The surface this nanobody covers on CbiX, a cobalamin biosynthesis protein from Gammaproteobacteria, centers on a hydrophobic loop and the acidic helix that follows it. All structures and binding effects described here are computed, not measured.

Target sequence: MKQLLIVAHGSRRAASNDEVRVLAEKVAQHLQLPAEQVQVAFLELALPSIETALDECFNNGIHEVSVLPYFLSSGTHVVNDVPREIAAAQEKWPDKVITMLPHIGAADTMVSLISSTYR

Starting nanobody: ELQLVESGGGLVQAGGSLTVSCAASGRTSRIIEMGWSRQAPGKERELVAVINNGGRTKYADTVKGRFTISRDNAKNTLYLQMNSLKPEDTAMYYCAAVLREPLSIVYWGQGTQVTVSG

Computed backbone of the complex, before any changes:
């Protein structure tokens, strides 16, 4: 069994964080998966933290997590901060599998998505 | 179902100390992380401290060294001890929690007012 963990920066604007949480719920529903298999975490400013989300995942029988950085571009958070959090979690959970996916802005489908807004 | 009730706010002089509390009831065994946020007039809400089940804490830079978050699991109560208070700490303080399921929902209390004079 595996889990998708959507990681965002976090925002002081609570509605922004809620948008990410709602997106995760919609993704789970679209995939016809239990809500527990598509979760969210934040680097800063919002609950839950990445460490807590990974700890809870691995304490509840999940063996593999794919981490999706919910960022449009590869800034410092994508290059440094998320990988650092993953490395710390991997040290804590040496028998578990943590895979960092490309950030959402690097997805091939972003071209189609953006193009569809033209008309 | 999970309820969070803050208390302990009030008026305090600059340089003083105050502890606010948050009593949790209901599905408290499912809580995985708790925190304190504050909102000053005209400003957005700011998460200032968090604590998880393992006892790991994190603080916003604006409060590091002055504020201490702690949790009494037996009483299901979250605390924020605030020392060296400044007028800039004046805000409504809110307790927050997330559960293992659903992880996507944040539960909030109604808030307790902290006013720092001087």
């Amino acid at each position: 069994m595996k889990q998708l963990l959507i990681v965002a920066h976090g925002s002081r604007r609570a509605a922004s964080n809620d948008e990410v949480r709602v997106l995760a719920e919609k993704v789970a529903q679209h995939l016809q998966l239990p809500a527990e298999q598509v979760q969210v975490a934040f680097l800063e400013l919002a609950l839950p933290s990445i460490e807590t989300a990974l700890d809870e995942c691995f304490n509840n029988g999940i063996h593999e997590v794919s981490v999706l950085p919910y960022f449009l571009s590869s800034g410092t958070h994508v290059v440094n901060d998320v990988p650092r959090e993953i490395a710390a979690a991997q040290e804590k959970w040496p028998d578990k599998v943590i895979t960092m996916l490309p950030h959402i802005g690097a997805a091939d489908t972003m071209v189609s998505l953006i193009s569809s807004t033209y008309r | 179902e999970l309820q969070l009730v803050e208390s302990g706010g009030g008026l305090v002089q600059a340089g003083g100390s105050l502890t606010v509390s948050c009593a949790a009831s209901g599905r408290t065994s499912r809580i995985i992380e708790m925190g304190w946020s504050r909102q000053a007039p005209g400003k957005e809400r700011e998460l200032v401290a968090v604590i998880n089940n393992g006892g790991r804490t994190k603080y916003a830079d604006t409060v590091k060294g002055r504020f201490t978050i702690s949790r009494d699991n037996a009483k299901n109560t979250l605390y924020l001890q605030m020392n060296s208070l400044k007028p800039e700490d004046t805000a409504m303080y809110y307790c927050a929690a997330v559960l293992r399921e659903p992880l996507s929902i944040v539960y909030w209390g109604q808030g307790t007012q902290v006013t720092v004079s001087g």

Numbering is sequential along each chain and follows no antibody scheme. Initially, binder V50 and V98 rest against target L47 in the loop, while binder E33 and N52 hydrogen-bond to target T52 on the helix. Each step mutates the template, the best design so far.

## Step 1: Positions 33 and 103

Problem: What do E33->Q in CDR1 and L103->S in CDR3 do?

Solution: The calculation disfavors them. Q33 keeps hydrogen bonds to target T52 and the S49 backbone but loses the one to the S49 side chain, and binder N52 loses its bond to target T52. Little S103 gives up leucine's packing against target Q39 and P48.

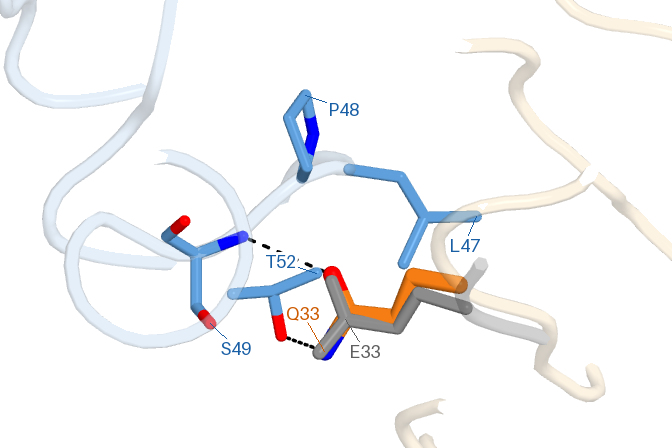
E33->Q beside target S49 and T52, with the old side chain gray, the new one orange and target residues blue. These views use one predicted model apiece and draw its polar contacts as dashes; the discussion ignores those that don't recur across predictions.

## Step 2: Positions 98 and 100

Problem: How do V98->W and R100->K fare in CDR3?

Solution: They are predicted to be deleterious. W98 adds target T52 to its contacts, but K100 only grazes target E56, where arginine lay against both E56 and N60. Binder S104 also loses hold of target E25.

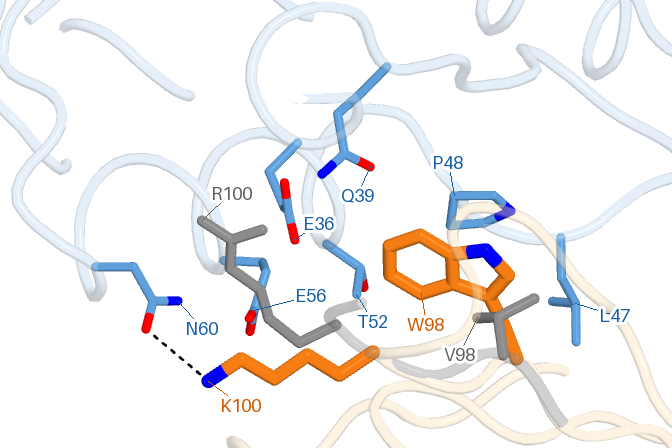
V98->W and R100->K with target L47, T52, E56 and N60.

## Step 3: Positions 53 and 103

Problem: What about N53->D in CDR2 with L103->V?

Solution: This pair is disfavored. D53 puts a negative charge near target E56, a likely repulsion, while V103 trades target Q39 and P48 for A35.

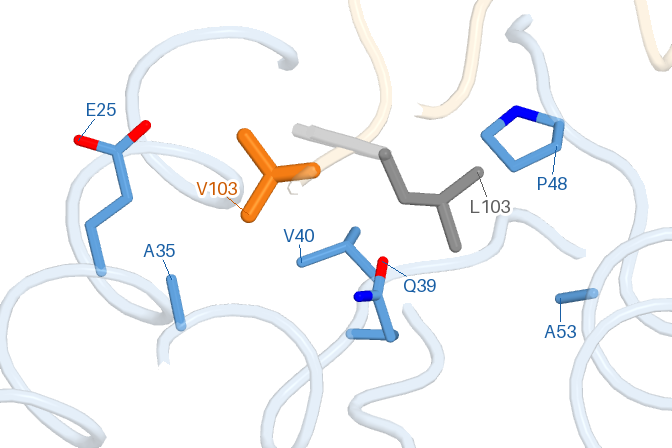
L103->V near target A35, Q39 and P48.

## Step 4: Position 33

Problem: What does E33->F do alone?

Solution: It is predicted to be strongly deleterious, and no reliable binding pose emerges. Glutamate hydrogen-bonds to target S49 and T52, which a phenyl ring cannot do, so this network probably helps position the nanobody.

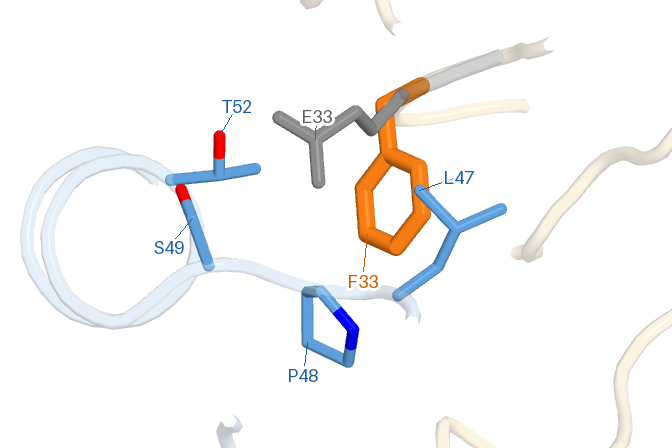
E33->F with target L47, P48, S49 and T52.

## Step 5: Position 32

Problem: How does CDR1 respond to I32->W?

Solution: The mutation is disfavored. W32 keeps target E56 and reaches P48 and A53, but leaves T52. CDR3 contacts shift too, with binder S104 bonding to target Q39 instead of E25, suggesting that the bulky ring disturbs its neighbors.

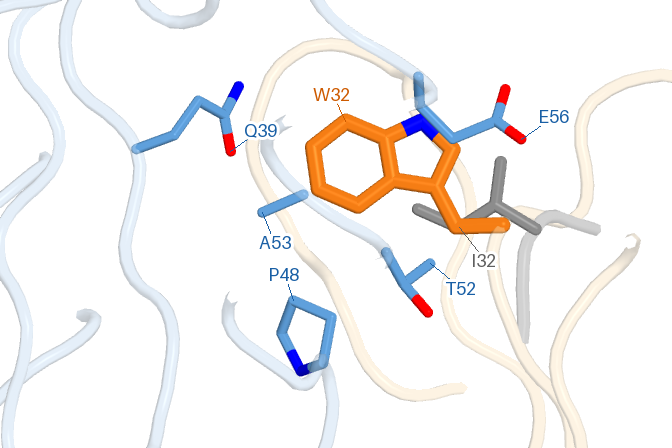
I32->W among target P48, T52, A53 and E56.

## Step 6: Positions 35 and 97

Problem: What comes of G35->M in CDR1 and A97->L in CDR3?

Solution: The predicted effect is deleterious. M35 packs against target L47, which glycine only skimmed, but L97 gains nothing. Contacts with target A46, N60 and Q39 disappear elsewhere, perhaps because the added bulk alters the fit.

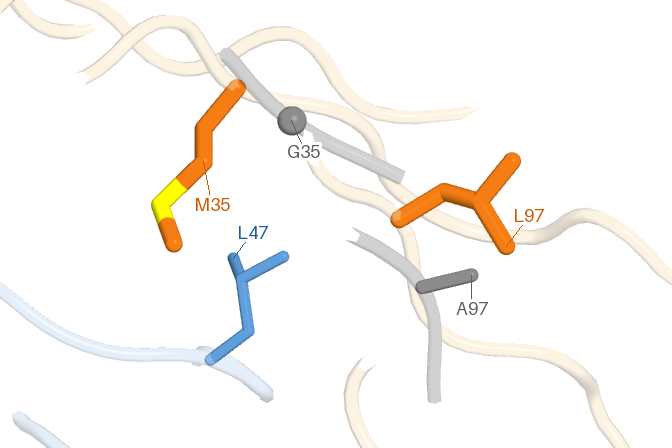
G35->M and A97->L around target L47.

## Step 7: Positions 56 and 58

Problem: What happens with R56->Y and K58->T in CDR2?

Solution: The calculation disfavors the combination. Y56 still touches target E51 but cannot form arginine's salt bridge, and T58 has no lasting contact. Removing two positive charges beside an acidic surface may outweigh a new bridge from binder R100 to target E56.

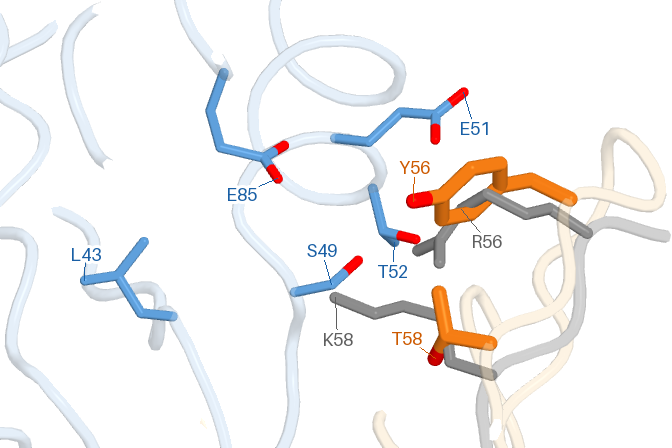
R56->Y and K58->T near target L43, E51 and E85.

## Step 8: Position 104

Problem: What is the effect of S104->W in CDR3?

Solution: It is predicted to be beneficial. Serine hydrogen-bonds to target E25, whereas tryptophan settles against target L5, Q39, P48, A53, E56 and C57, plausibly burying much nonpolar surface. Binder R100 also gains a salt bridge to target E56, and binder E101 no longer sits near the like-charged target E36. W104 joins the template.

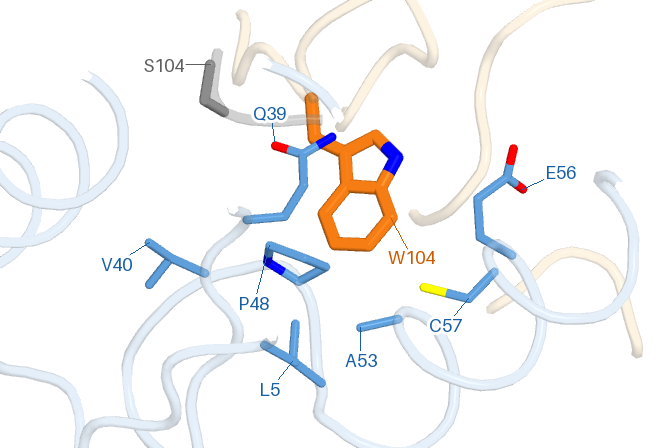
S104->W, with the old binder laid onto the new pose, among target L5, Q39, P48, A53 and C57.

## Step 9: Positions 56 and 103

Problem: How do R56->S and L103->I compare with this template?

Solution: The calculation favors them. S56 replaces the salt bridge to target E51 with a hydrogen bond, and binder K58 switches its bridge from target E85 to E51. I103 keeps target A35 but leaves E25, while the backbone of binder W104 gains a hydrogen bond to target Q39. Neither mutation can be credited alone, and both are carried forward.

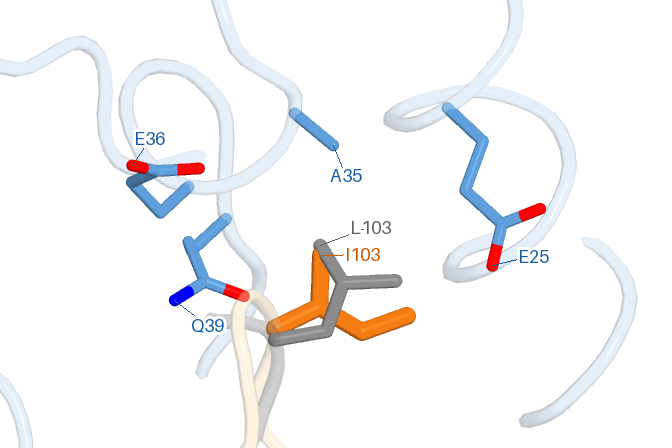
L103->I beside target E25, A35 and Q39.

## Step 10: Positions 32 and 52

Problem: What do I32->R and N52->R do opposite the acidic helix?

Solution: They are strongly disfavored. R32 and R52 form salt bridges to target E56 and E51 respectively, but both abandon T52. Binder R100 and K58 lose their bridges to those same glutamates, so the new charges seem merely to displace existing partners.

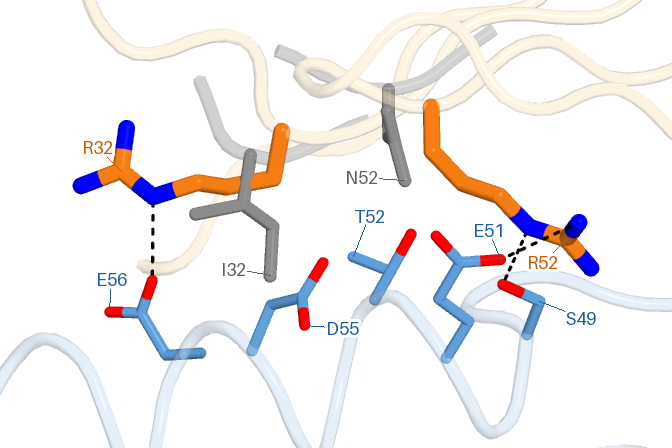
I32->R and N52->R facing target E51, T52 and E56.

## Step 11: Position 104

Problem: How does W104->I fare?

Solution: The prediction is strongly deleterious. Isoleucine keeps only target Q39 and P48, and the backbone hydrogen bond goes. Hydrophobicity alone appears insufficient without the reach of tryptophan's broad ring.

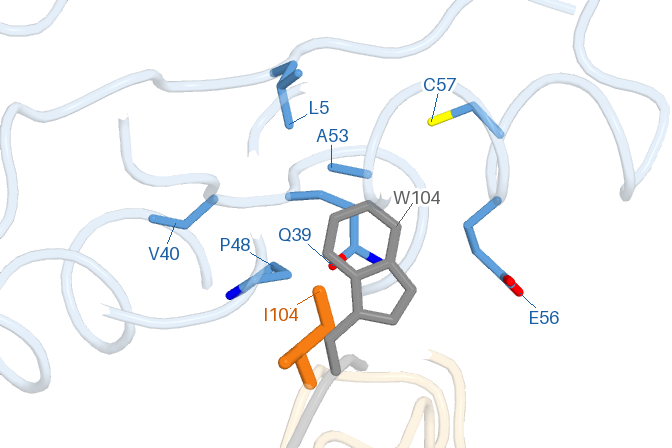
W104->I among target L5, Q39, P48 and C57.

## Step 12: Positions 103 and 104

Problem: What about I103->T with W104->T?

Solution: The calculation strongly disfavors the pair. T103 still meets target A35, while T104 manages just a hydrogen bond to target Q39 and contact with P48. The missing ring is the likelier cause, given step 11.

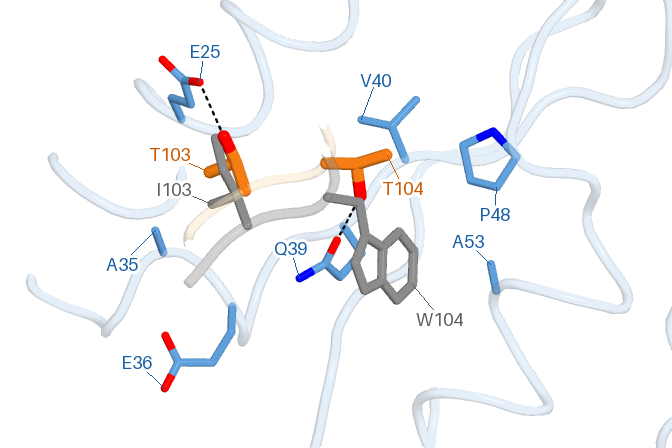
I103->T and W104->T near target A35, Q39 and P48.

## Step 13: Positions 96 and 103

Problem: What follows from A96->V and I103->V in CDR3?

Solution: They are predicted to be neutral, so the template stays. V96 makes fuller contact with target L47, and V103 touches target A35 as isoleucine does. Extra contact need not improve predicted binding.

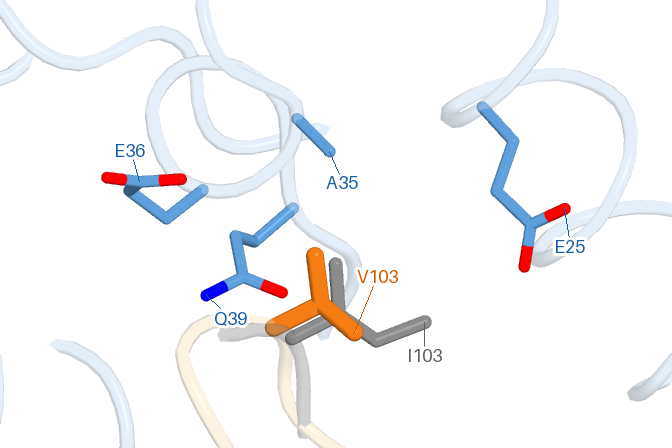
I103->V beside target A35 and Q39.

## Step 14: Position 104

Problem: What does the reversion W104->S do in this template?

Solution: It is strongly disfavored. Serine merely brushes target R21, Q39 and P48 in place of tryptophan's extensive packing. Binder R100 also loses the bridge to target E56 that arrived in step 8.

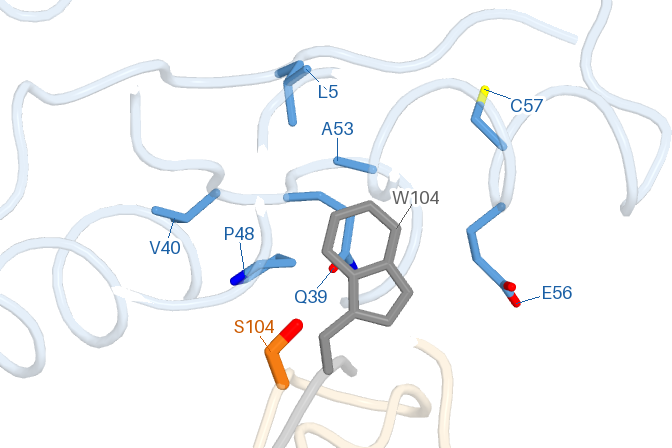
W104->S with target L5, Q39, P48 and E56.

## Step 15: Positions 50 and 58

Problem: How does CDR2 respond to V50->W and K58->R?

Solution: Together they are predicted to be beneficial, and both enter the template. W50 lies against target L47 as valine did, possibly covering more of it. R58 bridges both target E51 and E85, where lysine held only E51, as suits arginine's broad charged group. Their separate contributions are unknown.

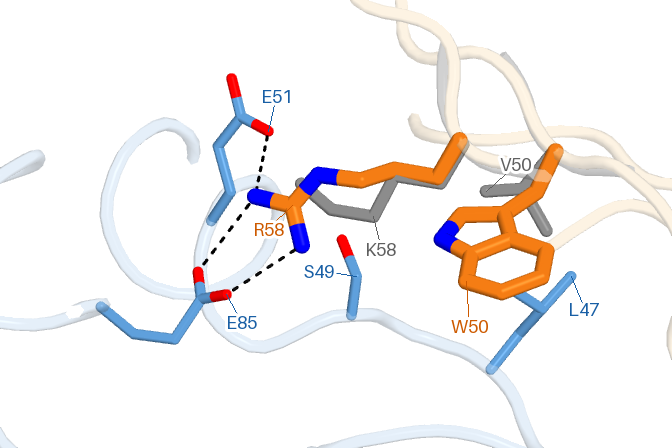
V50->W and K58->R with target L47, E51 and E85.

## Step 16: Positions 50 and 104

Problem: What happens with the reversions W50->V and W104->S?

Solution: A strongly deleterious effect is predicted. V50 retains target L47, but S104 makes only glancing contact with target R21 and Q39. Step 14 suggests that losing W104 could suffice, so this says little about position 50.

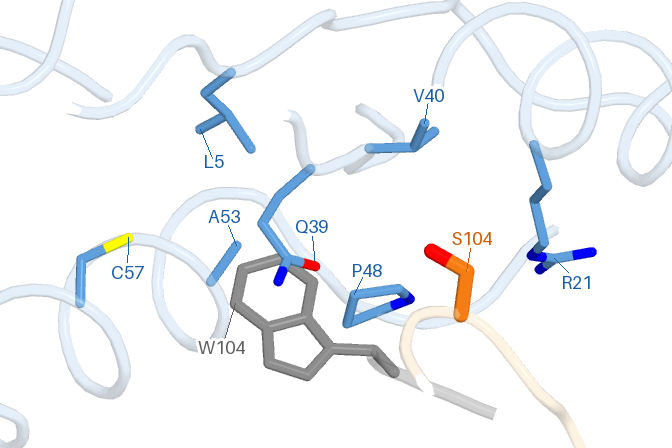
W104->S near target R21, Q39 and P48.

## Step 17: Positions 35 and 52

Problem: How does G35->M fare alongside N52->L?

Solution: The calculation strongly disfavors them. Leucine cannot make asparagine's hydrogen bond to target T52. M35 reaches target L47, but binder L47 and W50 both lose contact with it, suggesting that methionine crowds them out.

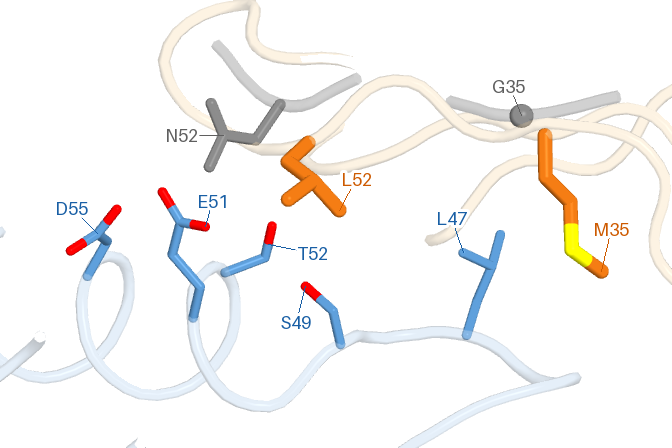
G35->M and N52->L around target L47, S49 and T52.

## Step 18: Positions 52 and 102

Problem: What do N52->K and, in CDR3, P102->Y do?

Solution: They are predicted to be strongly deleterious. Y102 gains contact with target A35. K52 bridges target E51 and D55, but sits near positively charged target K92 and loses the bond to T52. Every replacement tried for binder N52 forfeits that bond, which suggests it matters, though none is tested alone.

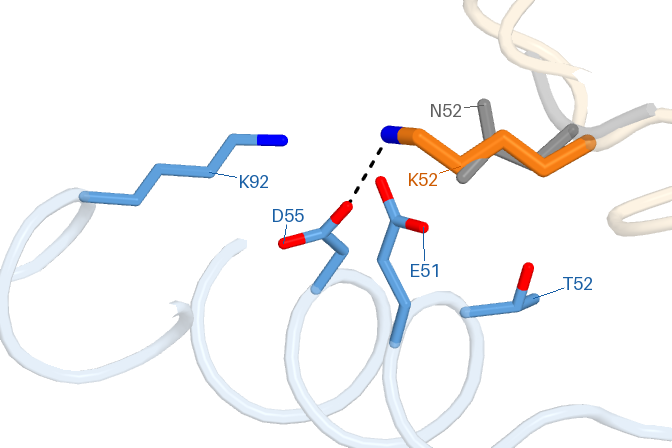
N52->K among target E51, T52, D55 and K92.

## What this target wants

The best design is the template from step 15, which the calculation strongly favors over the start. It carries V50->W, R56->S, K58->R, L103->I and S104->W.

Final nanobody: ELQLVESGGGLVQAGGSLTVSCAASGRTSRIIEMGWSRQAPGKERELVAWINNGGSTRYADTVKGRFTISRDNAKNTLYLQMNSLKPEDTAMYYCAAVLREPIWIVYWGQGTQVTVSG

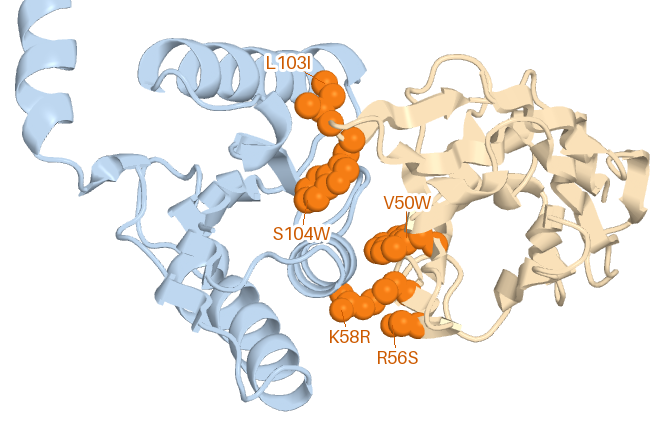
The final complex, with the target pale blue, the binder pale orange and side chains that differ from the start as orange spheres.

Most clearly, the predictions favor a large aromatic side chain at binder position 104, where tryptophan spans the patch around target L5, P48, A53 and C57. They also favor keeping the polar network from binder E33 and N52 to target S49 and T52, with aliphatic binder I32 alongside.

Around this core, the favored design places hydrophobic binder W50 and V98 on target L47, and a modest branched residue at 103 on target A35. The acidic residues have well-placed partners: binder S56 and R58 for target E51, R58 again for target E85, and binder R100 for target E56.

The predictions argue against shrinking binder W104 or putting bulky rings at 32 and 33. With less certainty, since the mutations come in pairs, they also discourage methionine at 35, a negative charge at 53, and new positive charges that win salt bridges at the expense of contacts with target T52.